# Designing a nanobody against a Phytophthora elicitin

The target is an elicitin from Phytophthora, a genus of plant pathogens. Its binding site combines strands bearing aromatic side chains, a short polar stretch and a loop near the end of the chain.

Target sequence: MSTLATKTAIVLLLVLLHESMANAKMYVYFNDRRKLFSFEHTQRCYTISTCWDDLSRNSAWNNLPHALQMVWFKDQHCQGLSISQSGPKGFINFKGTKLYNTVSSFMAMEYSMYPLQGMMDKCHESAVLNGSTFEL

Starting nanobody: QVQLVESGGGLVQVGGSLRLSCVVSGSVSGILSIGWYRQAPGKRREMVADIIPWDIIDYAGSVKGRFTISRDNAKKTSYLQMNNVKPEDTGVYYCRLSSRRDYWGQGTQVTVSS

A model of the two together, with the target as the first chain:
Amino acid sequence: MSTLATKTAIVLLLVLLHESMANAKMYVYFNDRRKLFSFEHTQRCYTISTCWDDLSRNSAWNNLPHALQMVWFKDQHCQGLSISQSGPKGFINFKGTKLYNTVSSFMAMEYSMYPLQGMMDKCHESAVLNGSTFEL
Amino acid sequence: QVQLVESGGGLVQVGGSLRLSCVVSGSVSGILSIGWYRQAPGKRREMVADIIPWDIIDYAGSVKGRFTISRDNAKKTSYLQMNNVKPEDTGVYYCRLSSRRDYWGQGTQVTVSS
């Protein structure tokens, strides 16, 4: 009984610590659209096609937690064909892939292709001051 | 008001080198990218090299390994170093700065002769 209650408390504390540490913003950029999105949750599906074109020749991302993957999906709600890329930061050109000009949604994947942290439409850009080319 | 002024264009022999400069004047906030585009006669304007967020660089396949884009923030200047130039590099080279909107320079002519 006490061993089970102790394990339950440790799991709850780890969950709380995990959510607190996952508050850092992550970023994905679509160069052809000149659009930068910030997002705060892994395992959450962000659909962009409800407010934006599917024009997606390439993408960049930054500030993913270690060992996570950025995943792009052809259809809304993280459905259909997908491509994943590892690393906290990177760049992908979709030319010659099945995602060329078809990306509708994205997710930072931690442990499942299923969006266990929910879904939302991402219609608001963010300004990225860090990572801009230069100040005038 | 924001202005982009290209310089450094001209005549260059095949296999030679040329450096283009783009000086940005005025104030622009929220810069997402600065890059170089070119247009040859009878062709569409195409991306040559682009610096995007987090200093990631995107090169056109036809220039990768021969051209290098860079910037000098203190001088508010972007550079395109063109090495081992080929006849197909002939065209008008435009500087582009993208933020909430796009800004373009007037262009500088590059002509590669044999």
């Amino acid at each position: 009984m006490s061993t089970l209650a102790t394990k339950t408390a440790i799991v709850l504390l780890l969950v709380l610590l995990h959510e607190s540490m996952a508050n850092a913003k992550m970023y994905v950029y679509f160069n052809d659209r000149r659009k930068l999105f910030s997002f705060e949750h892994t395992q959450r599906c962000y659909t962009i096609s409800t407010c934006w074109d599917d024009l997606s020749r390439n993408s960049a991302w930054n500030n993913l937690p270690h060992a996570l993957q950025m995943v792009w999906f052809k259809d809304q709600h993280c459905q259909g064909l997908s491509i994943s890329q590892s690393g906290p930061k990177g760049f992908i050109n979709f030319k010659g892939t099945k995602l060329y000009n078809t990306v509708s949604s994205f997710m930072a994947m931690e442990y499942s292709m299923y969006p266990l942290q929910g879904m939302m439409d991402k219609c608001h850009e963010s300004a990225v001051l860090n990572g801009s080319t230069f100040e005038l | 008001q924001v202005q982009l002024v290209e310089s450094g264009g001209g005549l260059v022999q095949v296999g030679g080198s040329l450096r283009l400069s783009c000086v940005v004047s005025g104030s622009v906030s929220g810069i997402l990218s600065i890059g170089w585009y070119r247009q040859a006669p009878g062709k569409r304007r195409e991306m040559v090299a682009d610096i995007i967020p987090w200093d990631i660089i995107d090169y056109a396949g036809s220039v990768k390994g021969r051209f290098t884009i860079s910037r000098d923030n203190a001088k508010k200047t972007s550079y395109l170093q063109m090495n081992n130039v080929k006849p197909e590099d002939t065209g008008v080279y435009y500087c582009r700065l993208s933020s909430r909107r796009d800004y373009w320079g007037q262009g500088t002519q590059v002509t590669v002769s044999s």

All structures and binding outcomes here are computed predictions, and none comes from an assay. Numbering is sequential along each chain, without an antibody numbering scheme.

In the starting model, the nanobody's W54, in CDR2, lies against target Y27, Y29, L36, A60, W61 and N62. Binder L32 and P53 also meet target Y29, while binder I31 covers target F134 and L136. Each variant is built on the baseline, meaning the best design so far, and compared with it.

## S27K/D58L

What happens with lysine at CDR1 position 27 and leucine at CDR2 position 58?

Result: Predicted binding is much weaker. Binder S27 has no consistent contact, whereas D58 hydrogen-bonds to target N58 and rests on target F91. Leucine cannot make that side-chain bond, but the variant has no reliable pose, leaving the cause uncertain.

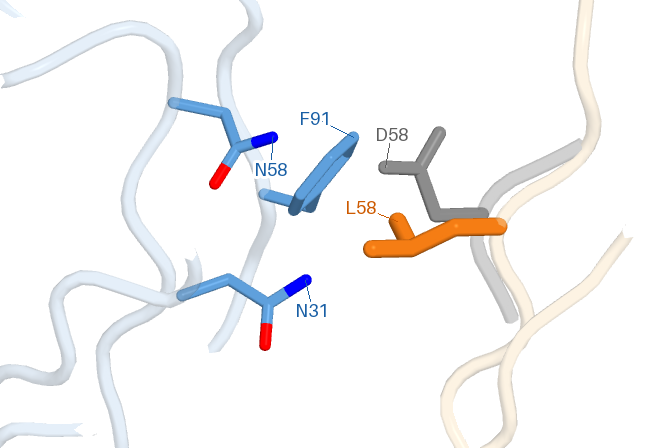
D58L overlaid on the baseline pose near target N31, N58 and F91, with the old side chain gray, the new one orange and target residues blue. Each close-up shows one of several predicted models, with close polar atoms joined by dashes; the text follows the consensus of the predictions, so the two can differ.

## D50E/D58P

How does CDR2 respond when its aspartates at 50 and 58 become glutamate and proline?

Result: Predicted binding is stronger, and this variant becomes the baseline. Binder E50 keeps the hydrogen bond to target N31, while P58 stays on target F91 and gives up target N58. In CDR3, R96 gains a hydrogen bond to the backbone of target N31, and R100 gains a backbone hydrogen bond to target R34. Those bonds may explain the gain, though neither substitution can be credited alone.

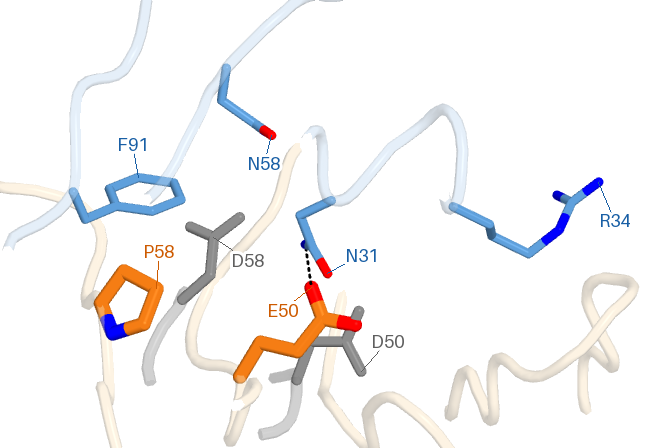
D50E/D58P with target N31, R34, N58 and F91.

## L32Y/P53L

What do larger side chains do at CDR1 position 32 and CDR2 position 53?

Result: The model predicts much weaker binding. Both positions still touch target Y29, but they trade target L129 for other neighbors. The nanobody shifts, W54 loses target Y27 and Y29, and E50 loses its hydrogen bond. The added bulk may displace CDR2.

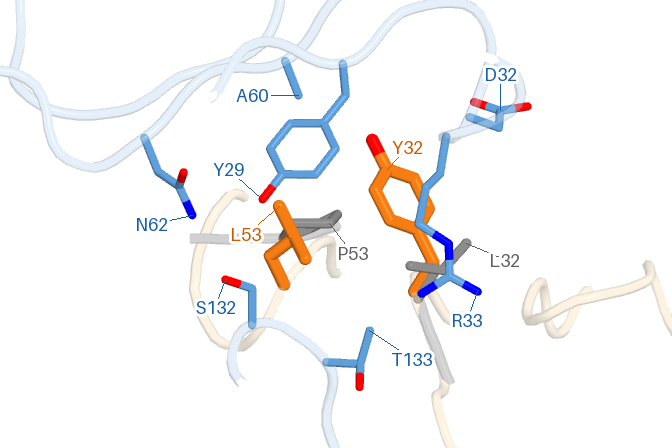
L32Y/P53L near target Y29, D32, R33 and S132, with the old binder overlaid on the new pose.

## S98A/R101I

What if two polar CDR3 residues become alanine and isoleucine?

Result: Binding is predicted to be stronger, so both substitutions join the baseline. Binder A98 lies against target R34 as serine does, and I101 only grazes it, like the arginine it replaces. These contacts do not explain the gain, although removing a positive charge near the target's arginine could help.

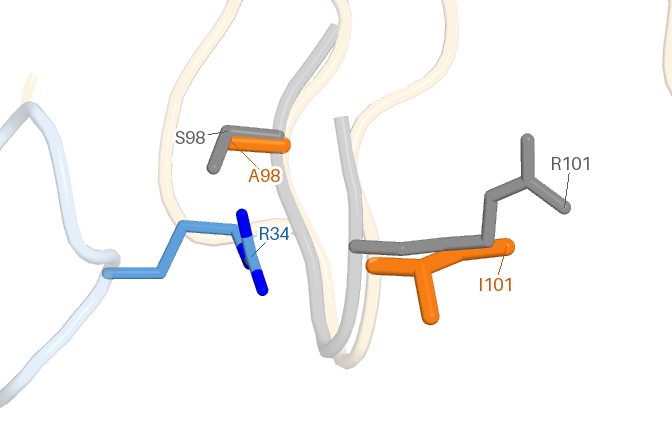
S98A/R101I beside target R34.

## P58E/R100E

How does the design fare with glutamates at CDR2 position 58 and CDR3 position 100?

Result: Predicted binding becomes much weaker. Binder E58 still meets target F91, but E100 only brushes target R34, without R100's backbone hydrogen bond. The baseline's salt bridge between framework E46 and target K95 also disappears. Placing an acid near an arginine does not ensure that they pair.

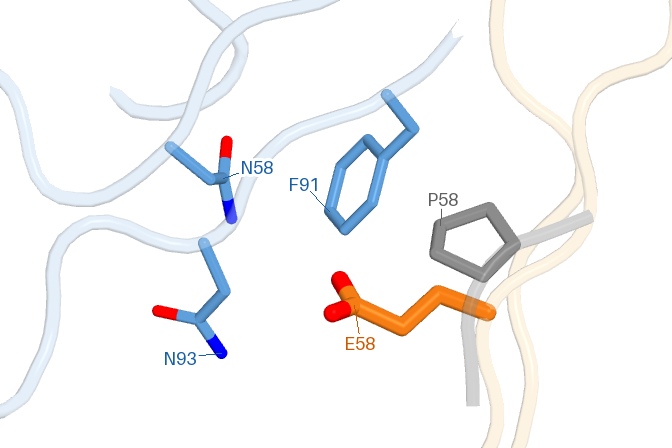
P58E with target N58, F91 and N93.

## R96P/A98S

What follows when CDR3 takes proline at 96 and returns to serine at 98?

Result: This pair gives much weaker predicted binding. Binder S98 still touches target R34, but P96 lacks arginine's hydrogen bond to the backbone of target N31. Binder R100 loses its backbone bond too, suggesting that proline may reshape the loop.

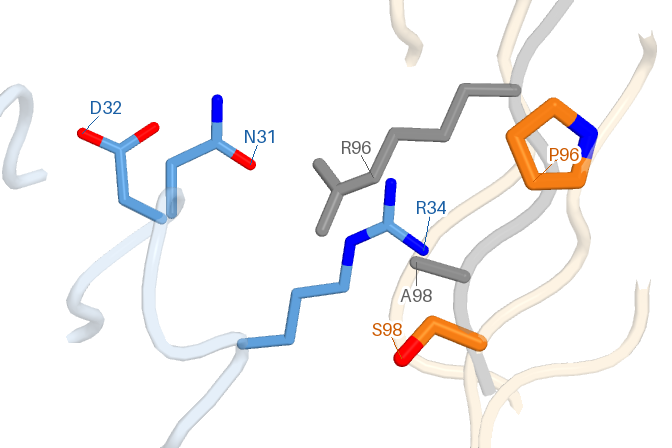
R96P/A98S with target N31, D32 and R34.

## V28D/S33K

What is the effect of adding an aspartate and a lysine to CDR1?

Result: Computed binding is much weaker. In the baseline, binder V28 skims target L136, and S33 skims target Y29 and N31. Charges may be costly to bury there, but no dependable pose emerges to support that idea.

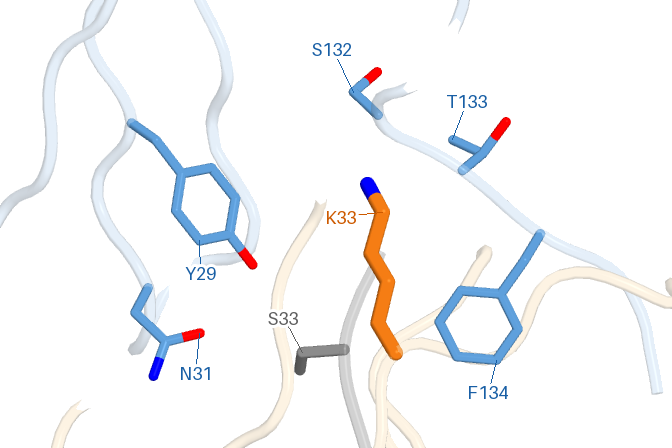
S33K overlaid on the baseline pose near target Y29, N31 and F134.

## I31V/S33Y

What if CDR1 shrinks at position 31 and grows at 33?

Result: The prediction is for much weaker binding. Binder V31 keeps target F134 but no longer reaches L136. Binder Y33 leans on target R34 instead of lightly touching Y29 and N31, and binder R96 loses its hydrogen bond. Either size change could be responsible.

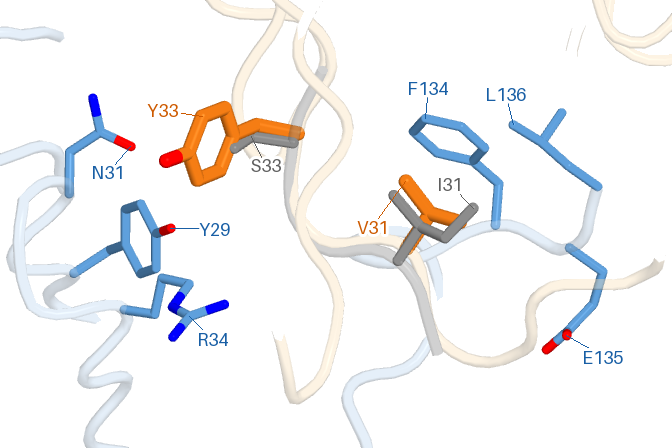
I31V/S33Y with target Y29, N31, R34, F134 and L136.

## L32R/P53I

How do arginine at CDR1 position 32 and isoleucine at CDR2 position 53 compare with the baseline?

Result: Predicted binding is much weaker, and the nanobody cannot be placed with confidence. Binder L32 normally sits against target Y29 and R34, with P53 also on that tyrosine. An arginine could repel target R34, and isoleucine removes proline's backbone constraint.

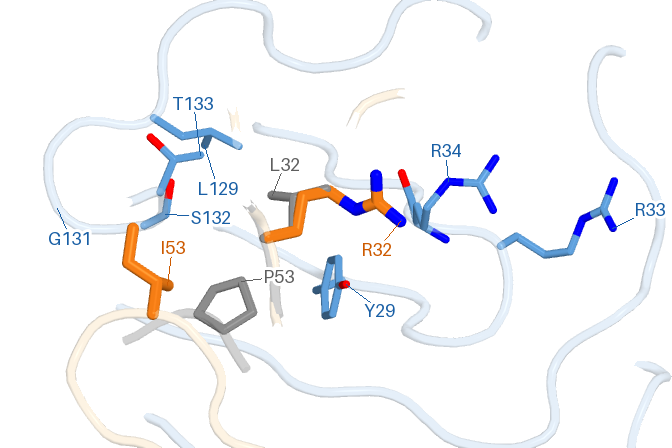
L32R/P53I overlaid on the baseline pose near target Y29, R34 and L129.

## G30P/P53A

What happens when CDR1 gains a proline and CDR2 swaps one for alanine?

Result: Modelled binding is much weaker, with no trustworthy pose. Binder G30 has no lasting target contact, while P53 rests on target Y29. Both substitutions change which backbone shapes are accessible, so altered loop geometry is a plausible cause.

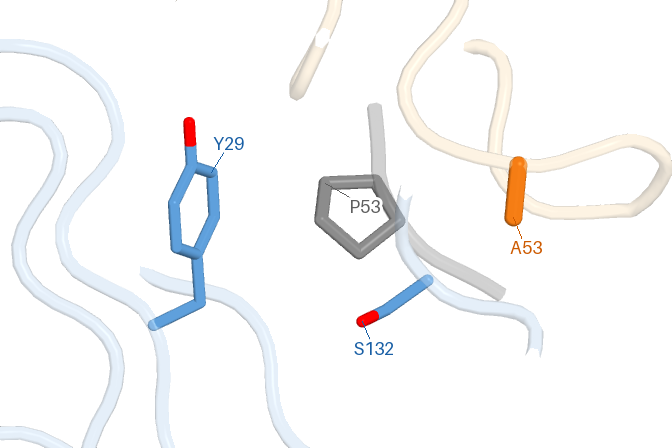
P53A overlaid on the baseline pose beside target Y29 and S132.

## R96P/D102M

What do proline at 96 and methionine at 102 do to CDR3?

Result: They make predicted binding much weaker. In the baseline, binder R96 bonds to the backbone of target N31, and D102 forms a salt bridge with target R34. Neither replacement offers the same chemistry, though the pose is too uncertain to assign new contacts.

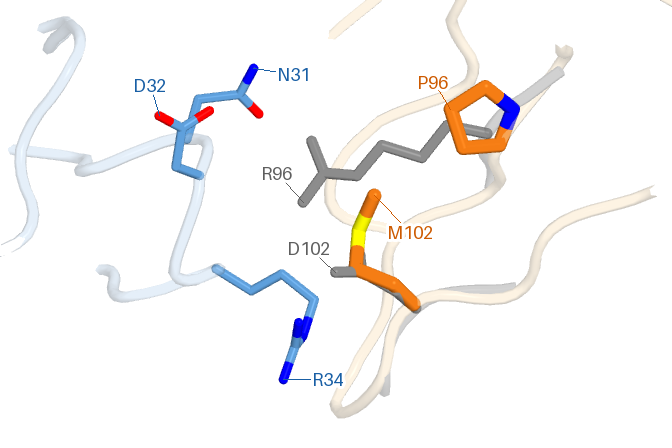
R96P/D102M overlaid on the baseline pose near target N31, D32 and R34.

## G30Y/S33P

How does CDR1 behave with tyrosine at 30 and proline at 33?

Result: Binding comes out much weaker in the prediction. Binder Y30, like glycine, finds no steady partner, and position 33 moves from target Y29 and N31 to L129. In the shifted pose, binder L32 loses target Y29 and R34, and binder I34 loses target F134, perhaps because the loop changes shape.

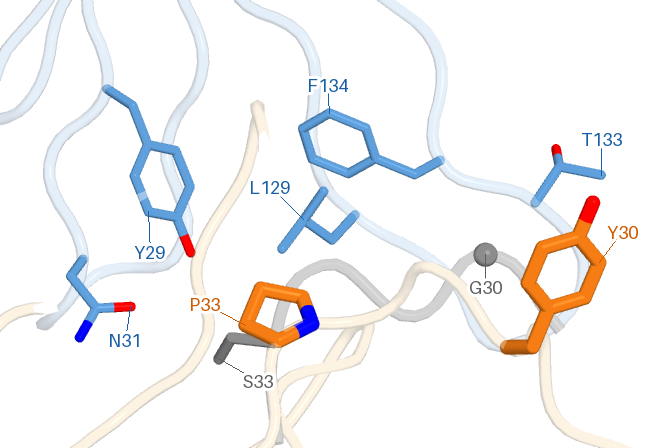
G30Y/S33P with target Y29, N31, L129 and F134.

## I52A/P58I

What if CDR2 carries alanine at 52 and isoleucine at 58?

Result: Much weaker binding is predicted, and no reliable pose is found. Binder I52 and P58 both press against target F91 in the baseline. Alanine may cover too little of that ring, while isoleucine may not reproduce proline's shape.

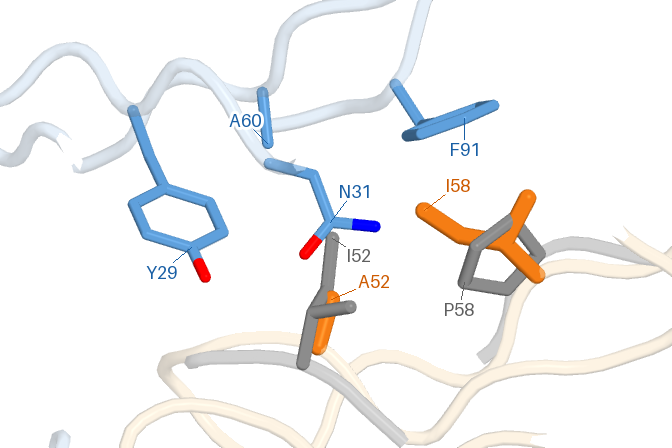
I52A/P58I overlaid on the baseline pose near target Y29, N31 and F91.

## P53L/D102E

What comes of pairing leucine at CDR2 position 53 with a longer acid at CDR3 position 102?

Result: Predicted binding is much weaker. The nanobody shifts, and position 53 leaves target Y29 to graze F134. Binder W54 also loses that tyrosine. Binder E102 keeps its charge but loses the salt bridge to target R34, which could reflect either its length or the overall movement.

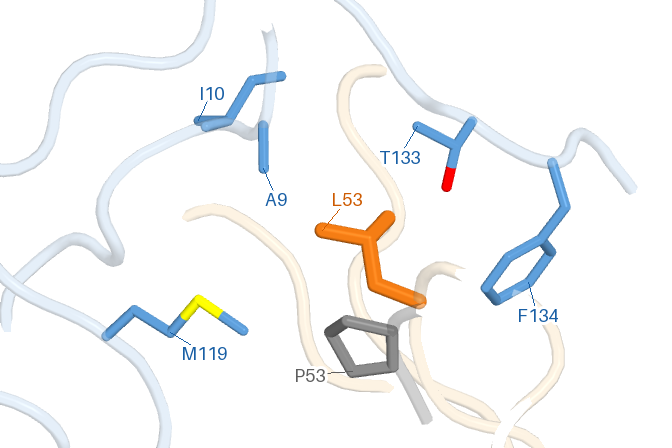
P53L near target T133 and F134, with the old binder overlaid on the new pose.

## S29R/S99T

What changes when a CDR1 serine becomes arginine and a CDR3 serine becomes threonine?

Result: The variant has weaker predicted binding. Binder position 29 has no consistent contact before or after. Binder T99 only brushes target R34, without serine's backbone hydrogen bond, possibly because its branched side chain nudges the loop. Binder S33 gains a hydrogen bond to target N31, but framework M47 loses target F91.

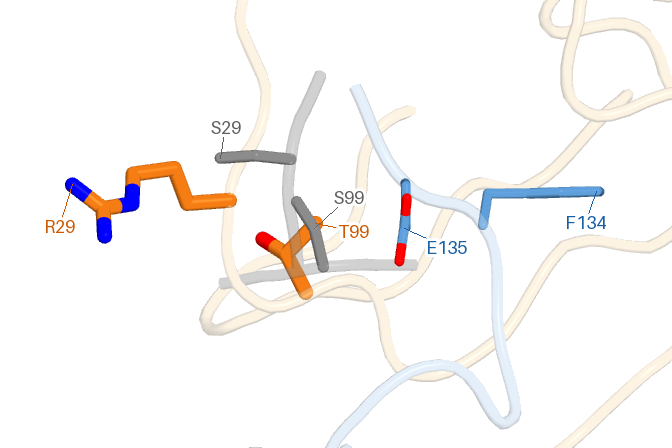
S29R/S99T with target F134 and E135.

## G30N/I56P

How do asparagine at CDR1 position 30 and proline at CDR2 position 56 affect the design?

Result: Computed binding is much weaker, without a dependable pose. Binder G30 has no steady contact to lose, but I56 lies against target G90. Proline might distort the loop carrying W54, or CDR1 might need glycine's flexibility.

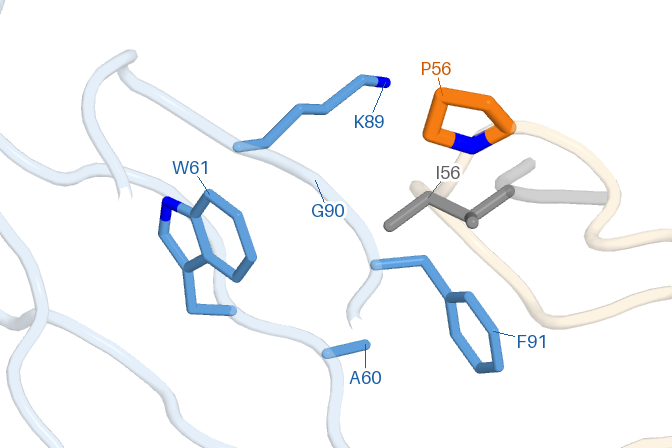
I56P overlaid on the baseline pose near target K89, G90 and F91.

## The final design: D50E/D58P/S98A/R101I

The best design carries D50E/D58P and S98A/R101I. Its predicted binding is much stronger than the starting nanobody's, and its interface is modelled with confidence.

Final nanobody: QVQLVESGGGLVQVGGSLRLSCVVSGSVSGILSIGWYRQAPGKRREMVAEIIPWDIIPYAGSVKGRFTISRDNAKKTSYLQMNNVKPEDTGVYYCRLASRIDYWGQGTQVTVSS

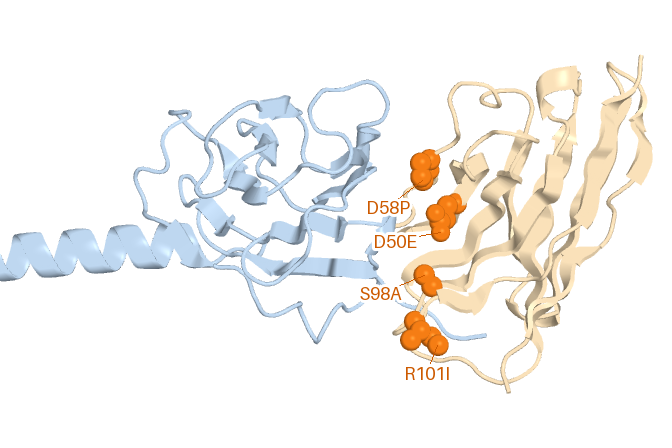
The final complex, with the target pale blue, the binder pale orange and the substituted side chains as orange spheres.

## What this target wants from a binder

The predictions favor hydrophobic cover for the target's aromatic residues. Binder W54, never substituted here, spans the strands and shares target Y29 with L32 and P53. Binder M47, I52 and P58 surround target F91, while binder I31 and I34, helped by the framework, cover the target's F134 and L136 patch.

At the polar stretch, the favored design offers target N31 hydrogen bonds from E50 and R96. CDR3 meets target R34 with a small A98, backbone bonds from S99 and R100, an acidic D102 and an uncharged I101 nearby. Framework E46 pairs with target K95.

The predictions argue against replacing binder G30 or P53, putting bulkier or positive side chains at 32 and 33, or introducing proline at 33, 56 or 96. Because substitutions come in pairs throughout, each of these single-position preferences remains an inference.